# Shaping a minibinder against a DUF3052 protein

An arginine stands out on one strand of our target, a DUF3052 domain-containing protein, where it pairs with acidic side chains from both a loop and a helix of a 64-residue minibinder.

Target: MPKTAAEKLGIRPGATVTVVNAAADTPLLTELPAEVTVLRERGEEVPDVLVLFAHDAAQLHRDAPGLLAPLTDATKVWIVYRKKGVSDLSRDALMPALTGIGWHGVSLVSVDQAWSAARFRRLEHIGR

Starting binder: QRPPHFPEWQIRALLWHINGGDLPPADEDEEETEEPSEEDLRSYARLWRRIERLRRAGLLPPKR

Co-folded model of the target and the binder:
């Protein structure tokens, strides 16, 4: 059986997931594992997974720094972007887009026909 | 030992970094890629930091 989008993003049963900028009906949210807690806005809790939908580069640069600054490697970070050059955040534009704040794209999965997700890690934590 | 494996987009990110962020990205969505091994990620991080050191030493084009 094919993996769901949630499984591809490493969302496990019982996880806490913060999802920012997504429509409520995203396929990511329709096939969640058991007992997942979804938060639609950043709070003070540190989630197991952060999923940031970035419609374009301006939105990414506006929203990502504040969301990512307090995070450690304990949180999996995914940035979700539009496929097929629909926005100015293509794959190759996105992967280095946050290097100025120390975050680097490291993998890519498909969410659905319209969206892909790139995993991001902080360079300081790679290779410790 | 085998050379580190870098997906095409990582190679492009390193080139972007070498060129001071001035190289326009090539832009076709790629099919899914697995996260590189920790060893390969360490190699990537080392190259990234080396490029930054070369830039600070005046040996690469300035950042945009």
């Amino acid at each position: 059986m094919p993996k769901t989008a949630a499984e591809k993003l490493g969302i496990r049963p019982g996880a806490t997931v913060t999802v920012v900028n997504a429509a409520a009906d995203t396929p990511l949210l329709t096939e969640l594992p058991a007992e997942v807690t979804v938060l639609r806005e950043r709070g003070e809790e540190v989630p197991d997974v952060l999923v940031l939908f970035a419609h374009d580069a301006a939105q990414l640069h506006r929203d990502a720094p504040g969301l990512l600054a307090p995070l450690t490697d304990a949180t999996k970070v995914w940035i979700v972007y539009r496929k097929k050059g629909v926005s100015d955040l293509s794959r190759d534009a996105l992967m280095p887009a946050l290097t100025g704040i120390g975050w680097h794209g490291v993998s890519l999965v498909s969410v659905d026909q319209a969206w892909s997700a790139a995993r991001f890690r902080r360079l300081e934590h790679i290779g410790r | 030992q085998r050379p580190p494996h870098f997906p095409e987009w990582q190679i492009r990110a390193l080139l972007w970094h070498i060129n001071g962020g001035d190289l326009p990205p090539a832009d076709e969505d790629e099919e899914e890629t697995e996260e590189p091994s920790e060893e390969d990620l360490r190699s990537y991080a080392r190259l990234w930091r080396r490029i930054e050191r070369l830039r600070r030493a005046g040996l690469l084009p300035p950042k945009r």

That arginine is target R121, and its partners are binder E35 and E38. The binder has two helices joined by a long loop. Every structure here is computed, and every verdict on binding is a prediction rather than a measurement. Each candidate makes changes to the incumbent, the best binder so far.

## Candidate 1: E35->A/A45->G

The complex bearing E35->A/A45->G is likely looser than the incumbent's. Alanine cannot keep binder E35's salt bridges to target R119 and R121, and it no longer rests on target V106. In the second helix, glycine gives up contact with target L123 and may weaken the helix. Either change could be responsible.

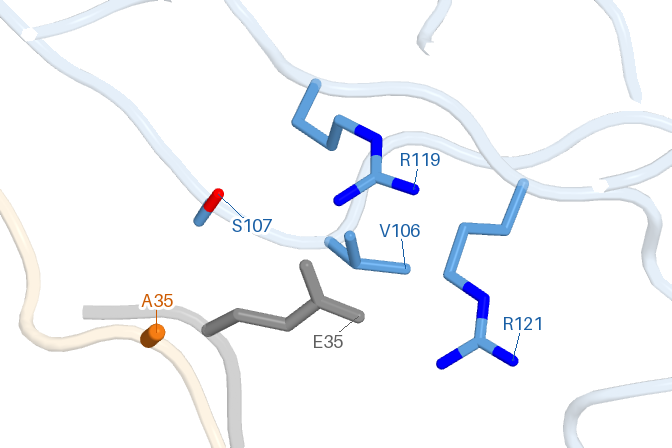
E35->A beside target V106, R119 and R121, with the old side chain gray, the new one orange and target residues blue. The close-ups each come from a single predicted structure, whose polar contacts are dashed; only those that persist from model to model count as bonds in the text.

## Candidate 2: T33->D/W48->Y

Predicted binding drops with T33->D/W48->Y. Loop position 33 keeps its backbone pairing with target L108. Binder W48 lies against target T99, H104 and L123, whereas the smaller tyrosine hydrogen-bonds to T99 and meets target I126. Binder A45 and R49 also leave L123, so poorer coverage of that patch may be the cost.

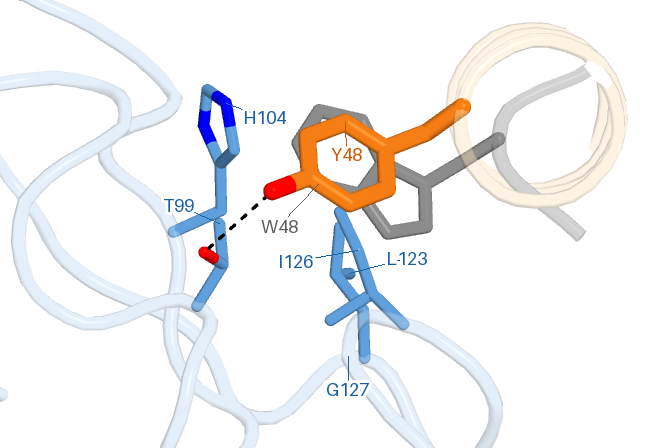
W48->Y among target T99, H104, L123 and I126.

## Candidate 3: T33->N/W48->Y

For T33->N/W48->Y, modelled binding worsens. Asparagine also preserves the pairing with target L108, but the pose shifts and binder Y48 again lacks tryptophan's contacts with target H104 and L123. Suspicion falls on the shared tyrosine, although neither candidate isolates it.

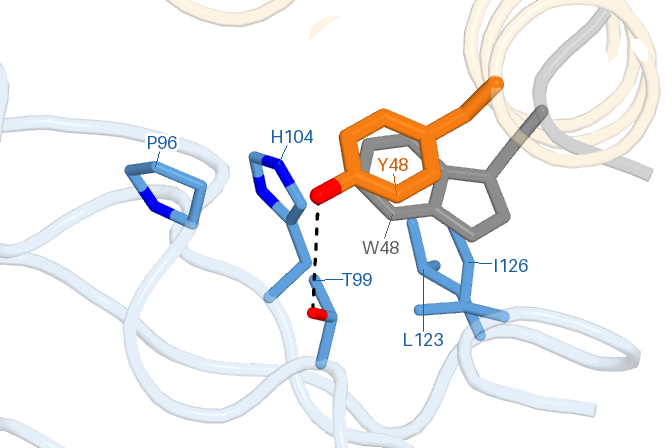
W48->Y with target P96, T99, H104, L123 and I126.

## Candidate 4: E8->V/E28->P

Given E8->V/E28->P, the candidate is expected to roughly equal the incumbent. Both glutamates only graze target R91, so there seems little to lose. Binder V8 has no lasting contact, and P28 just brushes target K84. The starting design stays.

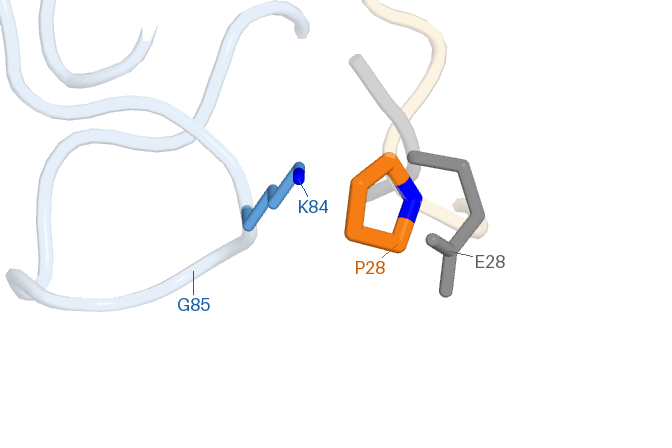
E28->P near target K84 and G85.

## Candidate 5: W16->Y/E31->R/S37->P

If you make W16->Y/E31->R/S37->P, predicted binding goes up. In the first helix, position 16 moves from target P96 to D92 and A93, while binder A13 and H17 take over at P96. Position 31 still only skims target L108. Binder P37 has no lasting contact but may stiffen the entry to the second helix. The credit cannot be divided, and all three changes carry forward.

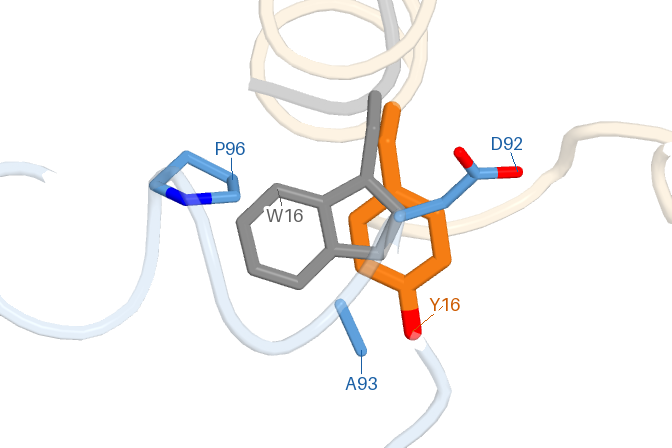
W16->Y near target D92, A93 and P96, with the old binder laid onto the new pose.

## Candidate 6: L23->A/E38->D

With L23->A/E38->D, the complex is likely looser than the incumbent's. Binder D38 keeps the salt bridge to target R121, and position 23 loses only a glancing touch on target D92. The shorter acid may tug the second helix, which loses contacts with target T99, H104 and I126.

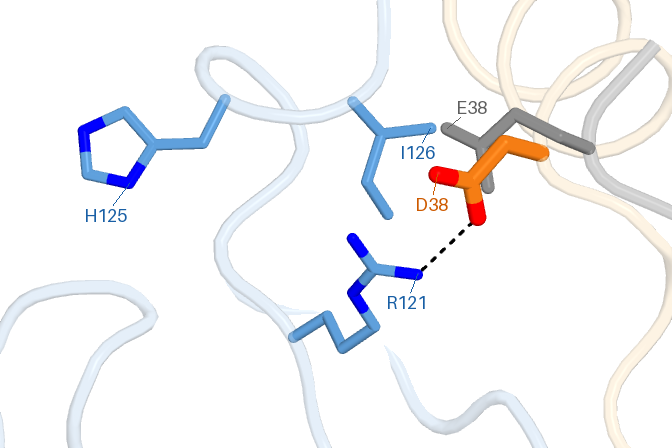
E38->D beside target R121, H125 and I126.

## Candidate 7: R12->T/H17->S/L41->Y

Computed binding drops sharply given R12->T/H17->S/L41->Y. The first helix forfeits R12's salt bridge to target D92 and H17's contact with target P96. Binder Y41 still covers target V106, but also reaches R121 and I126, and the pose shifts. Both lost contacts and added bulk may contribute.

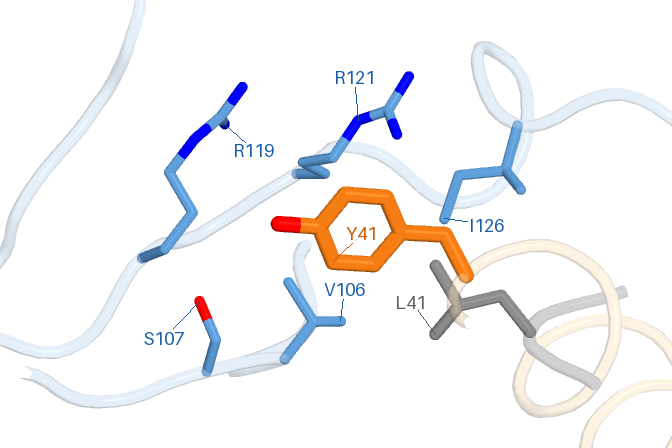
L41->Y among target V106, R119, R121 and I126.

## Candidate 8: A13->N/E35->F

For A13->N/E35->F, predicted binding worsens greatly. No reliable placement of the binder emerges, so we can reason only from the old contacts. Phenylalanine cannot replace binder E35's charge at target R119 and R121, and polar asparagine may suit target P96 less well than alanine does.

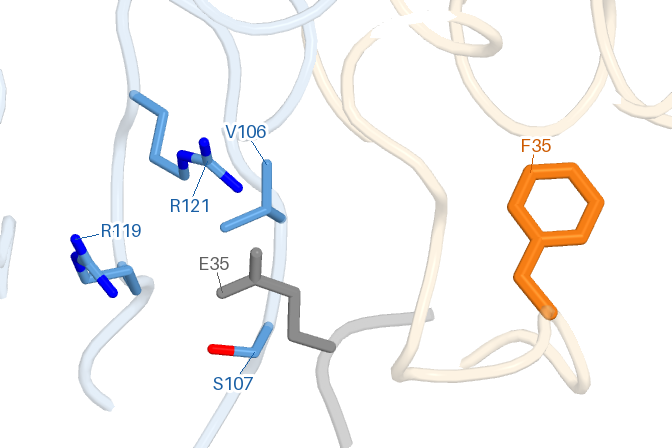
E35->F laid onto the earlier design's pose, near target V106, R119 and R121.

## Candidate 9: Y16->V/E32->Y

Given Y16->V/E32->Y, the candidate is expected to fall far short of the incumbent. Valine loses binder Y16's packing against target D92 and A93. In the loop, Y32 hydrogen-bonds to target K83 and S110 but sacrifices the salt bridge to target K8. The new contacts apparently cannot repay the combined losses.

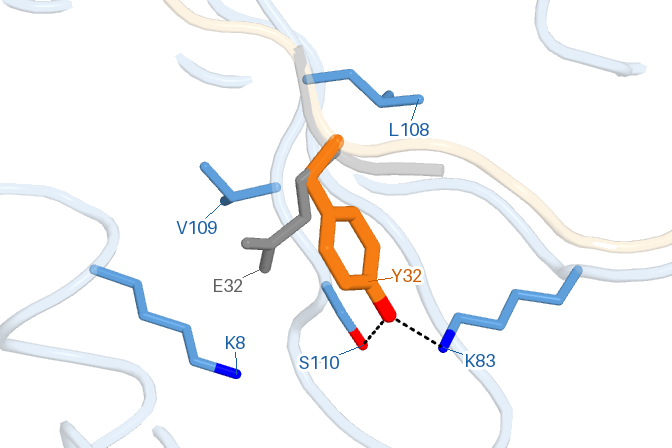
E32->Y among target K8, K83, L108, V109 and S110.

## Candidate 10: A26->T/E35->D

Make A26->T/E35->D, and modelled binding goes down. Binder position 26 remains marginal. D35 keeps the salt bridge to target R119 and hydrogen-bonds to target S107, but loses R121 and V106. This suggests that reach matters here as well as charge.

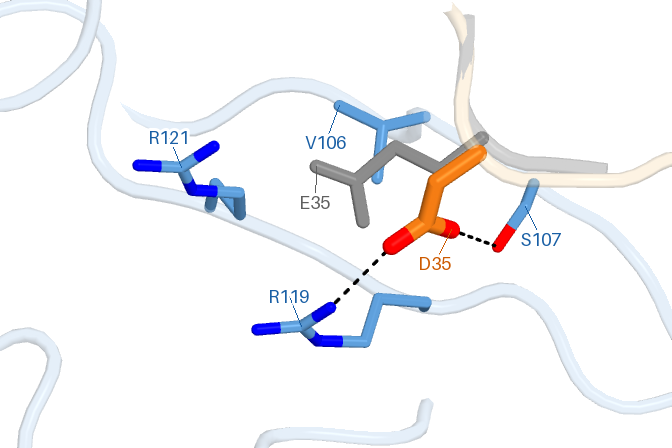
E35->D beside target V106, S107, R119 and R121.

## Candidate 11: A13->Y/T33->D

The complex bearing A13->Y/T33->D is likely looser than the incumbent's. Binder Y13 stays on target P96 and adds a hydrogen bond to target H104, while binder D33 gains a salt bridge to target R91. However, binder R12 and Y16 stop packing against target D92, perhaps because the larger ring displaces their helix.

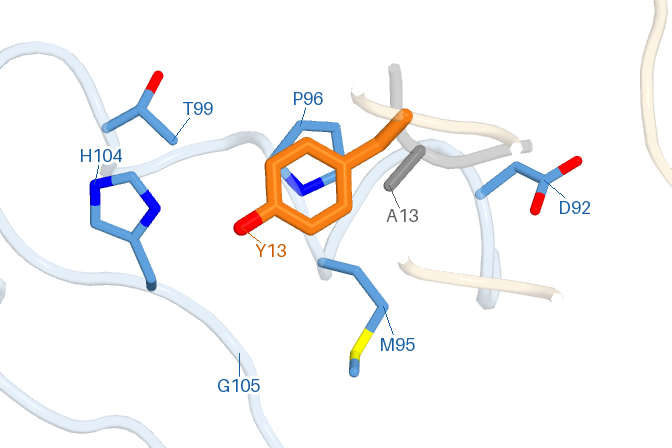
A13->Y among target D92, M95, P96 and H104.

## Candidate 12: Y16->W/R31->D/T33->N/A45->L

Predicted binding drops with Y16->W/R31->D/T33->N/A45->L. Binder W16 and N33 retain their predecessors' contacts, D31 pairs with target R91, and L45 extends from target I126 to H104 and L123. Meanwhile, binder A13 and H17 leave target P96. These mixed shifts do not clearly explain the result.

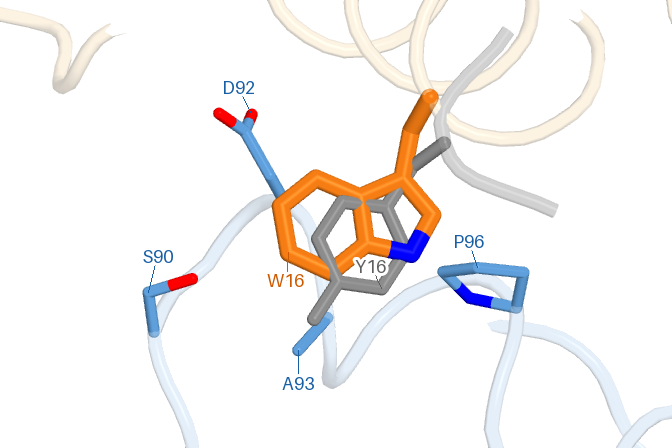
Y16->W near target S90, D92, A93 and P96.

## Candidate 13: A26->K/E35->R/A45->G

For A26->K/E35->R/A45->G, computed binding worsens greatly. The model cannot place this binder with confidence. Repulsion is a plausible cause, since arginine replaces the acid that faced target R119 and R121. Lysine also adds positive charge near target R91, and glycine removes the methyl group that met target I126.

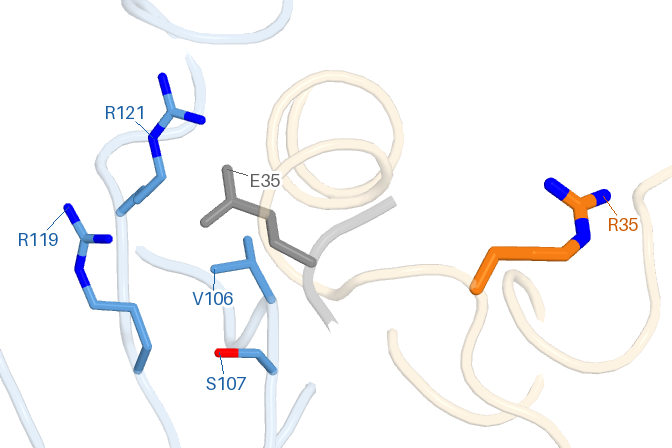
E35->R laid onto the earlier design's pose, near target V106, R119 and R121.

## Candidate 14: D27->P/R55->L

Given D27->P/R55->L, the candidate is expected to surpass the incumbent. Neither position holds the target before or after, so direct contacts do not explain the gain, though proline may restrain the loop. Elsewhere, binder Y16 gains target P96 as binder H17 leaves it. Both changes carry forward.

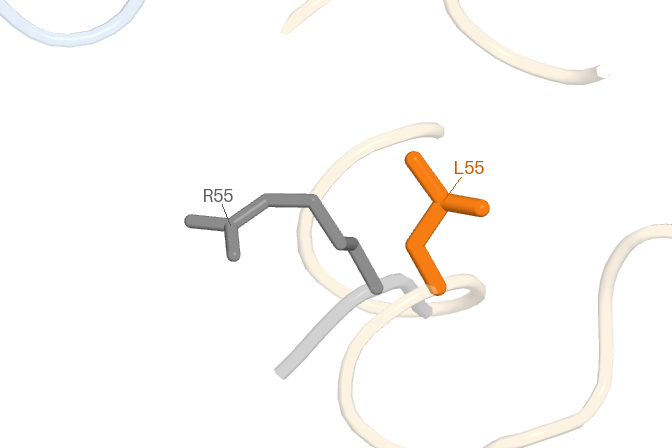
R55->L with the old binder laid onto the new pose and no target residue close enough to draw.

## Candidate 15: E8->D/Q10->N/L55->R

If you make E8->D/Q10->N/L55->R, predicted binding stays about level. Binder E8 has by now formed a salt bridge to target R91, which aspartate loses. Binder N10 gains a hydrogen bond to the backbone of target G105, possibly compensating, while position 55 remains unengaged. The incumbent stays.

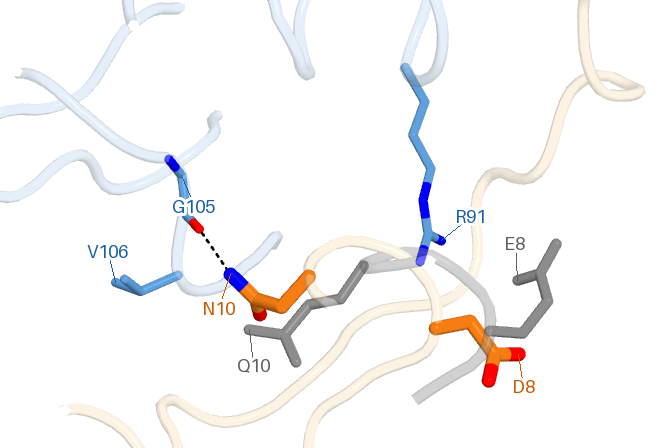
Q10->N and E8->D near target R91, G105 and V106.

## Candidate 16: Q10->N/D22->R/S43->A

With Q10->N/D22->R/S43->A, the complex is likely looser than the incumbent's. Binder N10 again bonds to target G105, and positions 22 and 43 have no lasting contact before or after. Binder R12 and A13 lose their packing on target D92 and P96, respectively, which may outweigh the new bond.

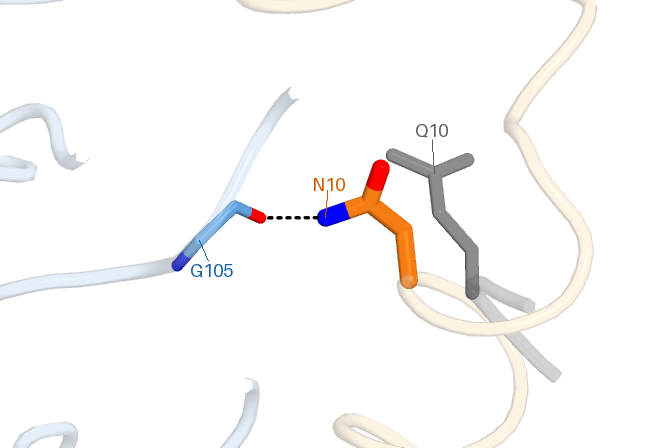
Q10->N beside target G105.

## Candidate 17: Q10->N/D22->R/S43->A/L55->R

Predicted binding rises given Q10->N/D22->R/S43->A/L55->R. Binder N10 bonds to target G105, and binder W9 trades target V106 for a hydrophobic group of L108, A118 and F120. Only the restored R55 separates this candidate from the previous one, so it helps in this background. Like binder R22 and A43, it has no lasting target contact, which suggests an indirect effect. All four changes are kept.

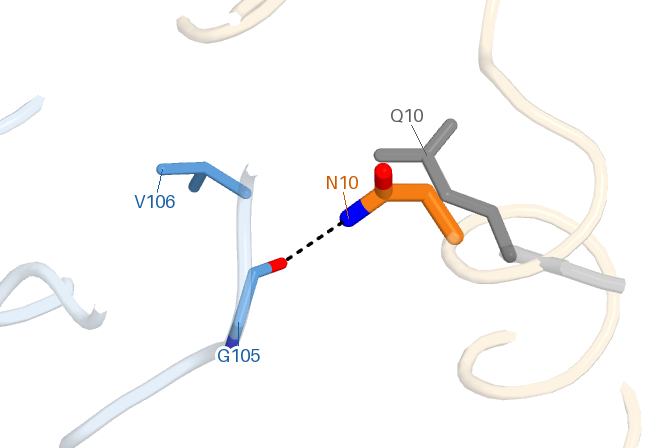
Q10->N near target G105 and V106.

## The resulting design

Candidate 17 is the best overall, with a confidently modelled interface and far better predicted binding than the start. Its net changes are Q10->N/W16->Y/D22->R/D27->P/E31->R/S37->P/S43->A.

Final binder: QRPPHFPEWNIRALLYHINGGRLPPAPEDERETEEPPEEDLRAYARLWRRIERLRRAGLLPPKR

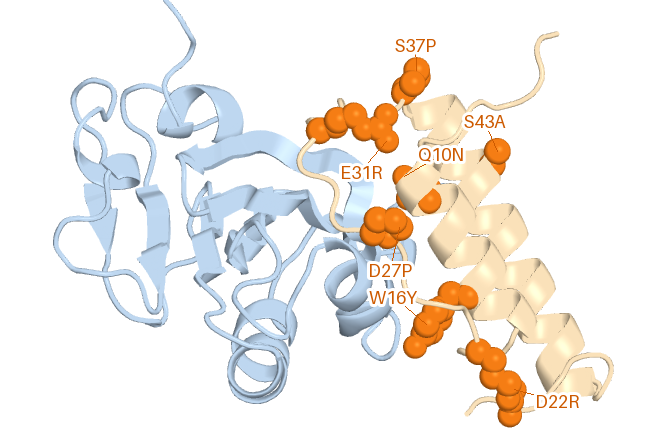
The final complex, with the target pale blue, the binder pale orange and side chains that differ from the start as orange spheres.

## What this target wants

Because the changes come in groups, preferences at single positions are inferences. On the binder's first helix, the predictions favor an aromatic Y16 and a small A13 around target M95 and P96, with R12 pairing with target D92. Binder W9, never varied, sits among hydrophobic side chains, and N10 adds a hydrogen bond that does not by itself ensure a gain.

In the loop, they favor glutamate at 35 for target R119 and R121, and at 32 for target K8, with binder T33 pairing with the backbone of target L108. On the second helix, they favor E38 for target R121, leucine at 41 against target V106, and a small A45 beside a broad W48 over target L123.

Above all, they argue against shortening, neutralizing or reversing the acid at 35, and against trading these established contacts for new ones. Loop prolines at 27 and 37 accompany predicted gains, so positions away from the target also deserve attention.